User: A leucine on a loop of my target lies against two helices of a 91-residue minibinder. The target is a distant relative of homeotic protein bithoraxoid, from Methanocella.

Target sequence: MAGAIEKLDKVLNDLRGSGDIKALAIVSRDGLLITSNMPGDVHAETFAIMAATMLGAAETATLEMNQGVPDRLIVETDESKLVIMGAGERAMLVLIAGSRAGLGSIIVEMDNAIAKIRDILSENKK

Starting binder: SEEEERALVAQIVRSIGALDELLRQRRERVGEARARGRPGAARALRGVYLEAFYKLYRALMARLEELPPSNPERERRRRELEAAKRRYDAQ

Structure prediction before any mutation:
């Protein structure tokens, strides 16, 4: 597990360097923080559970409307773009980008990072 | 293994304080909505925080159950989680 966390940290560091990205987290589907790259004055653990709660609510809404599971959740404010994407069955990737960041490029970079995250997490199986 | 148990305990400890932070945030946000004359928003906020709190509580309890019964951190951290739940429920 320690080696996996270090690899995941590198994935987040590389992703953060790719653009105007303010915060990143890898969160288990049940809402526990796995690792993060965030400003030091942010409560990462409460952010993680809130992100998981939001994704769960979105899933409930789309399933009740027979529209399946969401590919991603996107929240835009004047200050930022929040994007939540699944990273395999057990995790999600959460990203906050600056308001000027292009959503399309953010999603492409997140897809690349998610592929690495899935590989790292699957490496912990015997 | 002892290393796996230490990792589980560390994860629990990092996240257990978030239960009380959720309570603090709920108080602030619900109070602000009520002060603005928005009782519908206040009810919605309480619902969101309730869902988040119990989702986190269940996740942490699940991690505790992964510890062997002989690990003293299991009972110690269970008591802390239950105390946080009591504080949350009292509000």
């Amino acid at each position: 597990m320690a080696g996996a966390i270090e690899k995941l940290d590198k994935v987040l560091n590389d992703l953060r360097g790719s653009g105007d990205i303010k915060a990143l987290a890898i969160v288990s589907r049940d809402g526990l923080l796995i690792t993060s790259n965030m400003p030091g004055d942010v409560h990462a653990e409460t952010f993680a559970i809130m992100a998981a709660t939001m994704l769960g609510a979105a899933e409930t809404a789309t399933l009740e409307m027979n529209q399946g599971v969401p590919d991603r959740l996107i929240v835009e404010t004047d200050e930022s773009k929040l994007v939540i994407m699944g990273a395999g069955e057990r995790a999600m990737l959460v990203l906050i980008a600056g308001s000027r960041a292009g959503l399309g490029s953010i999603i492409v970079e997140m897809d690349n990072a998610i592929a690495k995250i899935r590989d790292i997490l699957s490496e912990n199986k015997k | 293994s002892e290393e796996e148990e230490r990792a589980l305990v560390a994860q629990i400890v990092r996240s257990i304080g978030a239960l009380d932070e959720l309570l603090r945030q709920r108080r602030e946000r619900v109070g602000e909505a009520r002060a603005r004359g928005r009782p519908g928003a206040a009810r919605a906020l309480r619902g969101v925080y309730l869902e988040a709190f119990y989702k986190l509580y269940r996740a942490l309890m699940a991690r505790l159950e992964e510890l062997p019964p002989s690990n003293p951190e299991r009972e110690r951290r269970r008591r802390e989680l239950e105390a946080a739940k009591r504080r949350y429920d009292a509000q």

How do they fit together?

Advisor: That leucine is Leu32, and the site runs from its loop, which also carries Asp30, to a target helix bearing Glu45, Thr46, Ile49, Met50 and Thr53. The binder covers both with its first and second helices. Every structure and binding effect here is a computer prediction, not a measurement.

User: Binder Glu21, in the first helix, rests against target His43 and Thr46. What is the verdict on p.Glu21Asn?

Advisor: Neutral, by prediction, so the starting binder remains the working design. Asn21 hydrogen-bonds to both residues, but binder Leu22 loses target Thr46, and binder Tyr49 and Ala52 lose target Met50. The gains and losses may cancel.

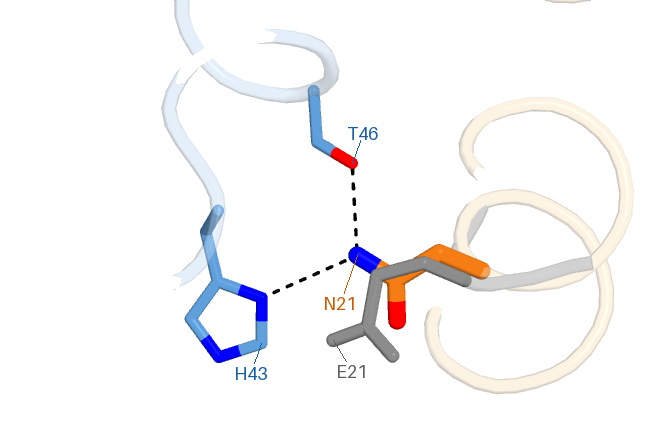
The p.Glu21Asn replacement, with the old side chain in gray, the new one in orange, and target His43 and Thr46 in blue. In every panel, a dashed line is a polar contact in that particular model; the text counts only contacts that most of the models share.

User: In the second helix, binder Lys55 touches target Asp30, Ile49 and Ala52. Is the p.Lys55Ile variant predicted to bind more strongly?

Advisor: No, it appears to bind much more weakly. Ile55 touches target Ile49 and Thr53 but gives up Asp30 and Ala52, while binder Tyr49 and Ala52 part from target Met50. A short, branched side chain probably cannot replace lysine's reach and positive charge beside an aspartate.

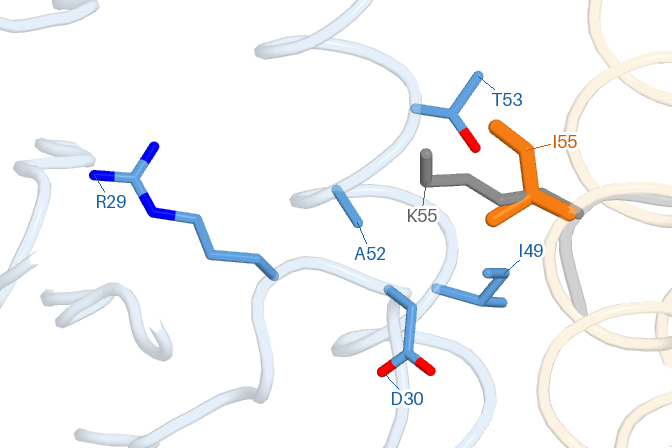
The p.Lys55Ile replacement with target Asp30, Ile49, Ala52 and Thr53.

User: Binder Leu22, in the first helix, lies against target Thr46 and Ile49. After p.Leu22Lys, is binding more or less avid?

Advisor: Far less avid, the prediction suggests. The variant cannot be placed reliably on the target, so there are no new contacts to read. One plausible cause is the cost of burying a charge where leucine meets a largely nonpolar surface.

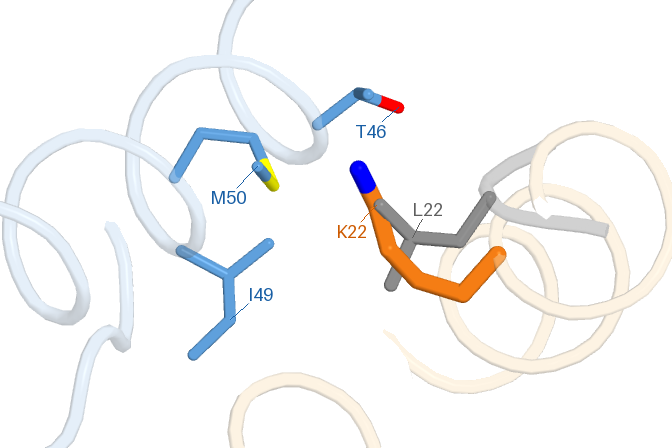
The p.Leu22Lys replacement beside target Thr46, Ile49 and Met50.

User: Binder Arg63, in the second helix, forms a salt bridge with target Asp30 and leans on Leu32. After p.Arg63Asp, how well does the design bind?

Advisor: Much less well than before, as modelled. Asp63 only grazes target Leu32, the salt bridge is gone, and binder Leu22 loses target Thr46. The replacement probably turns attraction to the acidic loop into repulsion, and it is too short to cover the leucine.

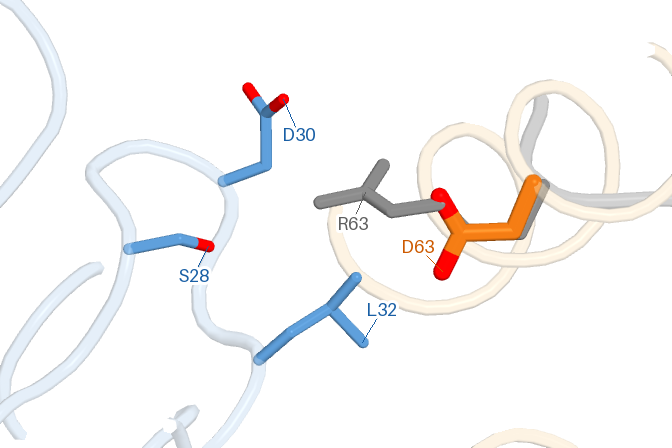
The p.Arg63Asp replacement with target Ser28, Asp30 and Leu32.

User: One turn earlier, binder Ala59 also touches target Asp30 and Leu32. Does the p.Ala59Phe variant bind more tightly than the working design?

Advisor: No, it is expected to bind far less tightly, and no dependable arrangement of the complex emerges. If a methyl group already reaches the loop, there is probably no room for an aromatic ring.

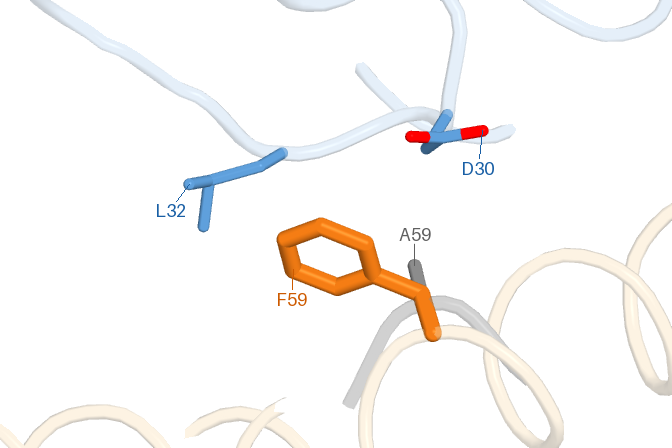
The p.Ala59Phe replacement beside target Asp30 and Leu32.

User: Binder Ala18, in the first helix, sits against target Glu45 and Thr46. Is the effect of p.Ala18Tyr on affinity positive, negative or null?

Advisor: Strongly negative, by prediction. The binder's position becomes uncertain, so the tyrosine's contacts are unknown. Its bulk may keep the binder and target helices from approaching each other.

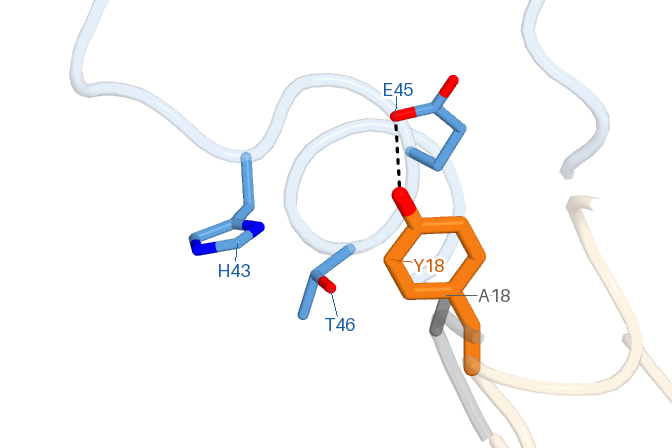
The p.Ala18Tyr replacement with target His43, Glu45 and Thr46.

User: The binder's own Ala52, in the second helix, touches target Met50. What is the verdict on p.Ala52Met?

Advisor: Neutral, as computed, and alanine stays. Met52 keeps target Met50 and reaches Thr53, while binder Tyr49 loses its contact with Met50. There seems to be room for a longer side chain, but it may only trade one contact for another.

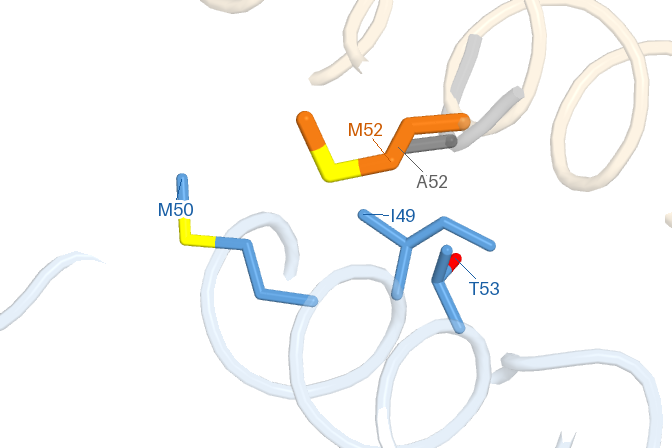
The p.Ala52Met replacement near target Ile49, Met50 and Thr53.

User: Next door, binder Glu51 rests on target Thr53. Is the p.Glu51Arg variant predicted to bind more strongly?

Advisor: No, it appears comparable, and it is not kept. Arg51 hardly reaches target Thr53. Since reversing the charge and loosening the contact make so little difference, this position probably contributes little.

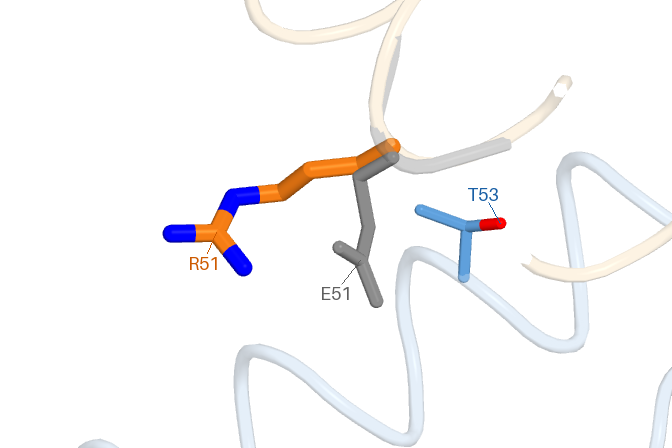
The p.Glu51Arg replacement beside target Thr53.

User: Back to binder Lys55, against target Asp30, Ile49 and Ala52. After p.Lys55Tyr, does the design bind more or less avidly?

Advisor: Much less avidly, it seems from the prediction. Tyr55 keeps those partners and adds a hydrogen bond to the backbone of target Arg29, but binder Glu21 loses target His43 and binder Leu22 loses target Thr46. The missing charge, perhaps with a disturbed fit along the first helix, may outweigh the new bond.

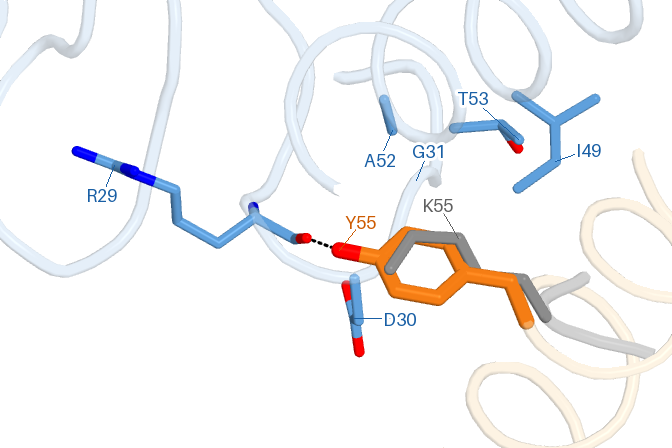
The p.Lys55Tyr replacement among target Arg29, Asp30, Ile49 and Ala52.

User: Binder Ser15, in the first helix, only brushes target Leu32 and Glu45. After p.Ser15Asn, how well does the design bind?

Advisor: Probably better than before, by prediction, and this variant becomes the working design. Asn15 settles against target Leu32 and Leu33 and hydrogen-bonds to the Leu33 backbone. The slightly longer side chain seems to bridge a gap that serine leaves open, offering its amide to a loop whose backbone is available for bonding.

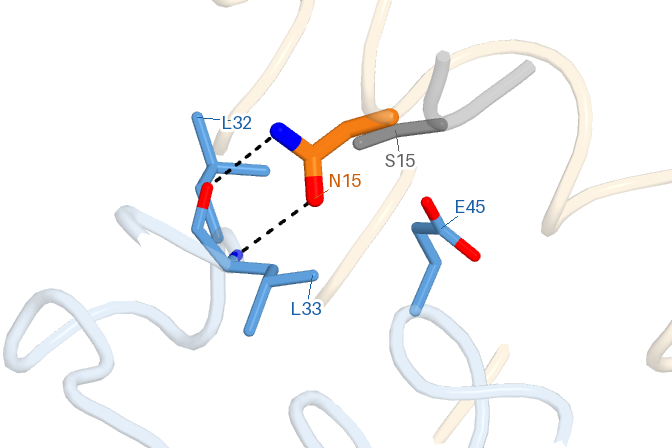
The p.Ser15Asn replacement with target Leu32, Leu33 and Glu45.

User: In this design, binder Lys55 touches target Ile49 and Ala52. Does the p.Lys55Met variant bind more tightly than the working design?

Advisor: No, less tightly, as modelled, so lysine stays. Met55 touches target Asp30, Ile49, Ala52 and Thr53, so lost packing does not explain it. Isoleucine, tyrosine and methionine all remove a positive charge near Asp30, which is the likeliest shared cause. Methionine may suffer less because it mimics lysine's flexible, unbranched shape.

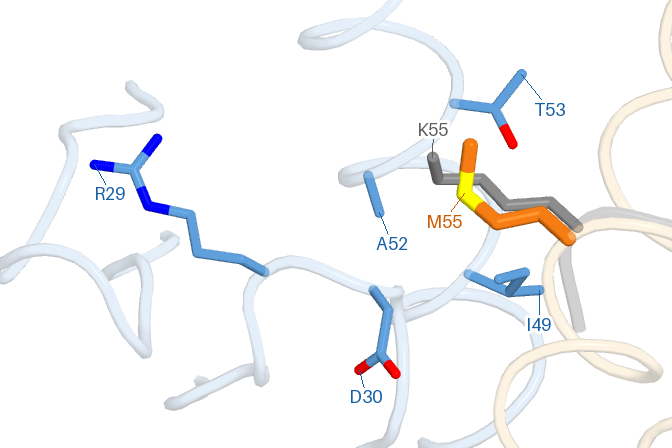
The p.Lys55Met replacement among target Asp30, Ile49, Ala52 and Thr53.

User: Binder Ala18 now rests on target Glu45. Is the effect of p.Ala18Lys on affinity positive, negative or null?

Advisor: The computed effect is negative and large. No trustworthy placement is found, even though lysine could in principle pair with that glutamate. Together with the tyrosine result, this suggests that small size matters more here than complementary charge.

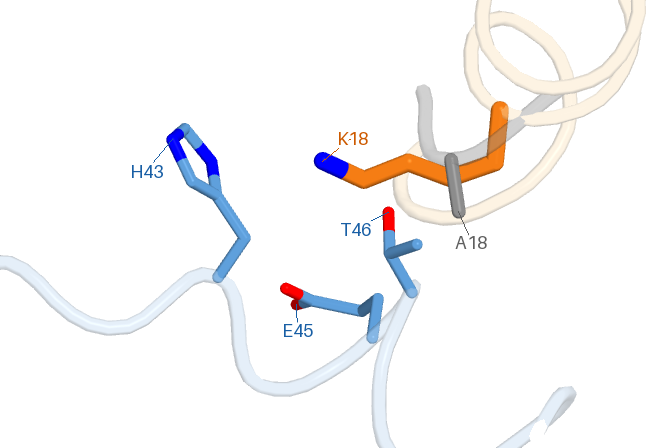
The p.Ala18Lys replacement beside target His43, Glu45 and Thr46.

User: Binder Gln11, in the first helix, lies on target Leu32. What is the verdict on p.Gln11Glu?

Advisor: Highly detrimental, by prediction. Glu11 scarcely meets Leu32. Binder Ala7 also loses target Met1, binder Asn15 no longer packs against target Leu33, and binder Glu21 loses a hydrogen bond to target His43. The shape hardly changes, so the likely problem is a negative charge beside a nonpolar leucine on an already acidic loop.

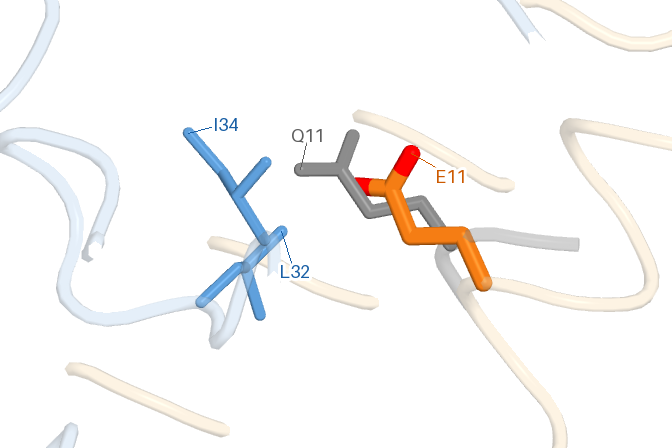
The p.Gln11Glu replacement with target Leu32 and Ile34.

User: Farther along that helix, binder Arg24 just grazes target His43. Is the p.Arg24Lys variant predicted to bind more strongly?

Advisor: No, it appears comparable, so arginine stays. Lys24 makes no lasting contact with the target, although binder Arg14 gains one with target Leu33. Position 24 is probably too peripheral for this conservative replacement to matter.

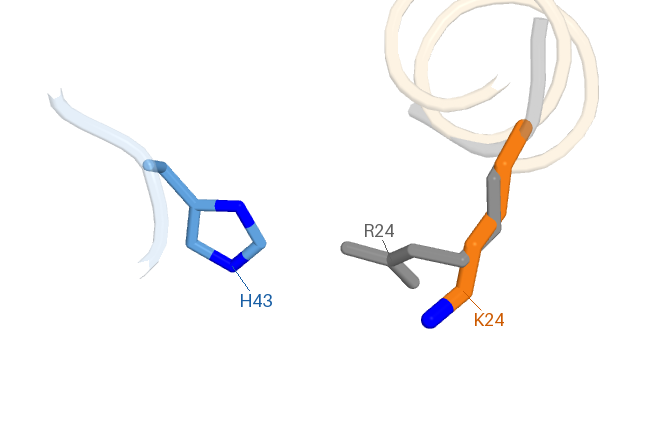
The p.Arg24Lys replacement near target His43.

User: Binder Arg14, also in the first helix, hydrogen-bonds to the backbone of target Ile34. After p.Arg14Leu, is binding more or less avid?

Advisor: More avid, the prediction suggests, and Leu14 joins Asn15 in the working design. The leucine gives up the hydrogen bond and lies against target Leu33. Covering that nonpolar side chain may be worth more than a bond that requires a long, flexible arginine to hold still and shed water.

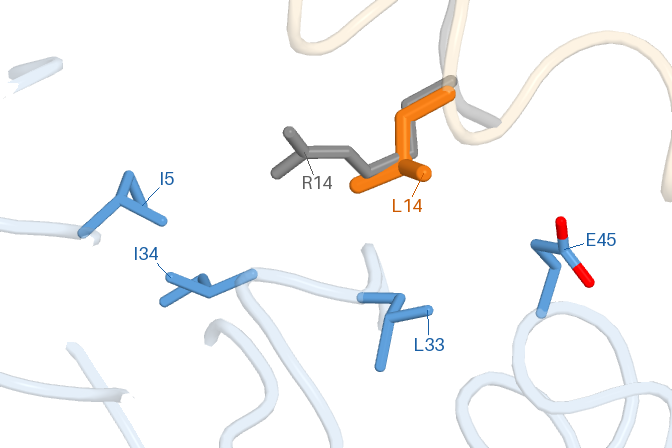
The p.Arg14Leu replacement with target Ile5, Leu33, Ile34 and Glu45.

User: Early in the first helix, binder Ala7 touches target Met1. After p.Ala7Gln, how well does the design bind?

Advisor: Probably about as well as before, as computed, and the replacement is not kept. Gln7 has no consistent partner on the target. Chain ends are often mobile, so the contact with Met1 may be worth little.

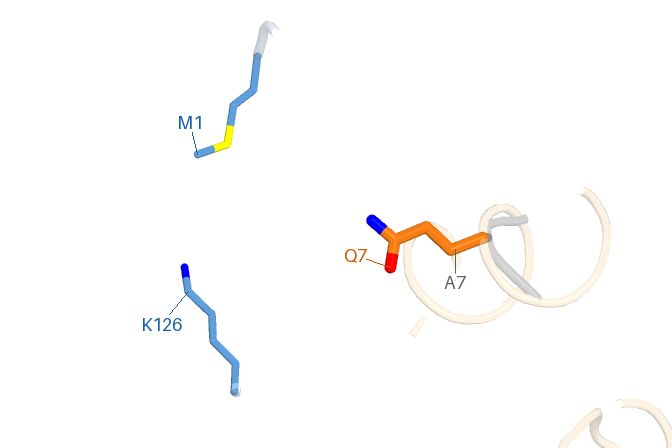
The p.Ala7Gln replacement near target Met1 and Lys126.

User: Binder Asn15 sits against target Leu32 and Leu33 and bonds to the Leu33 backbone. Does the p.Asn15Phe variant bind more tightly than the working design?

Advisor: No, far less tightly, by prediction. The binder docks differently, with Phe15 against target Phe47, Met50, Ala51 and Leu82. The ring cannot supply asparagine's hydrogen bond and probably does not fit beside the loop. Its new hydrophobic contacts belong to a different arrangement, so they do not simply add to the old interface.

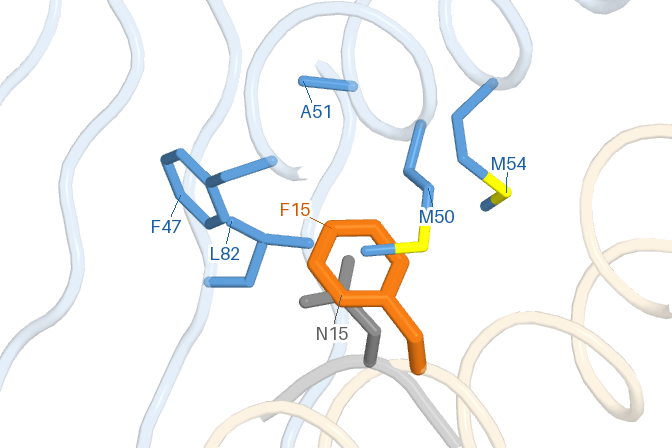
The p.Asn15Phe replacement, with the old binder overlaid on the new pose, near target Phe47, Met50, Ala51 and Leu82.

User: Returning to binder Ala7 and its contact with target Met1, is the effect of p.Ala7Glu on affinity positive, negative or null?

Advisor: Null, as modelled, so alanine stays. Like glutamine, Glu7 finds no stable contact. This position probably lies at the rim, where a charge can remain in water.

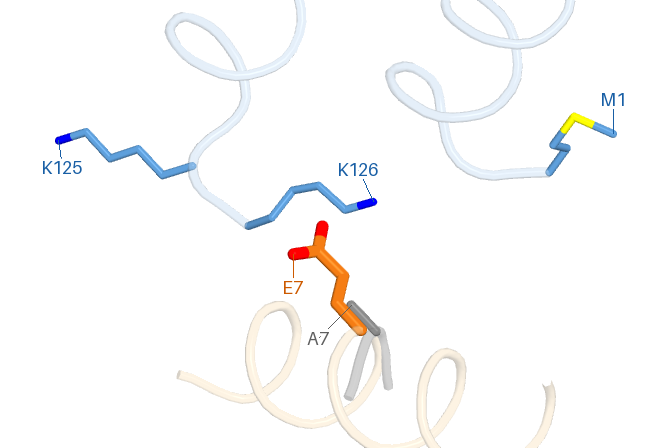
The p.Ala7Glu replacement near target Met1, Lys125 and Lys126.

User: In the working design, binder Glu21 touches target His43 and Thr46 and hydrogen-bonds to the histidine. What is the verdict on p.Glu21Asn in this setting?

Advisor: Neutral again, by prediction, and glutamate stays. Asn21 leaves His43 but touches Thr46 and hydrogen-bonds to it. Meanwhile, target Thr46 loses its packing with binder Leu22 and its hydrogen bond with binder Gln25, and binder Tyr49 loses target Met50. The new bond may offset these losses, though the contacts alone do not settle that.

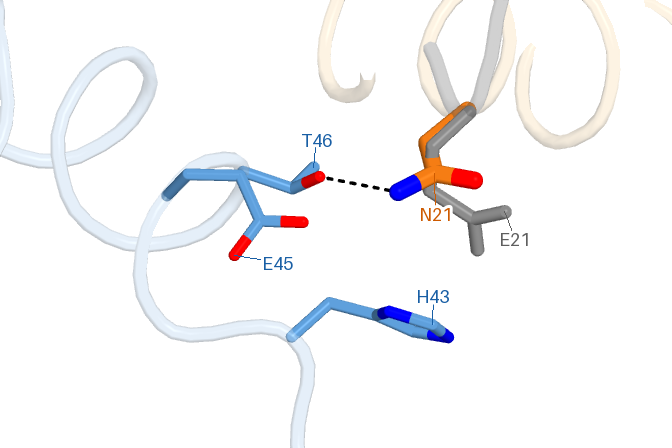
The p.Glu21Asn replacement with target His43, Glu45 and Thr46.

User: Which design comes out best overall?

Advisor: The one carrying p.Ser15Asn and p.Arg14Leu, which is predicted to bind far better than the start and has a confidently modelled interface. Each replacement helps at its own step, and both bring the first helix into contact with target Leu33.

Final binder: SEEEERALVAQIVLNIGALDELLRQRRERVGEARARGRPGAARALRGVYLEAFYKLYRALMARLEELPPSNPERERRRRELEAAKRRYDAQ

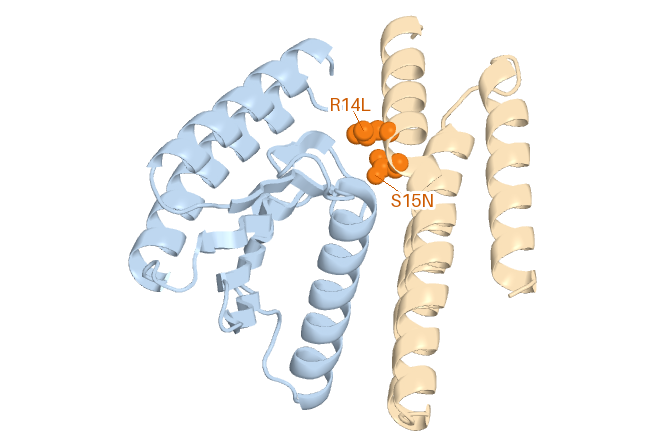
The whole final complex, with the target in pale blue, the binder in pale orange, and the side chains from p.Arg14Leu and p.Ser15Asn as orange spheres.

User: So what does this target want from a binder?

Advisor: The predictions favor a close fit to the target loop from Asp30 to Leu33. On the binder's first helix, that means a neutral glutamine at 11 against target Leu32, a nonpolar leucine at 14 against target Leu33, and a compact asparagine at 15 to bond with the loop's backbone. On the second helix, they favor long, positive side chains near target Asp30, with Arg63 making the salt bridge and Lys55 lying across target Ile49 and Ala52. Binder positions 18 and 59 do best as alanine, and 22 as leucine. Binder Leu56 and Leu60 also cover target Ile49 and Leu32, respectively, though no variant tests them.

The predictions are largely indifferent to the replacements tried at binder positions 7, 21, 24, 51 and 52. They argue against large side chains at 15, 18 and 59, negative charge at 11 and 63, lysine at 22, and giving up the positive charge at 55, even in exchange for extra contacts.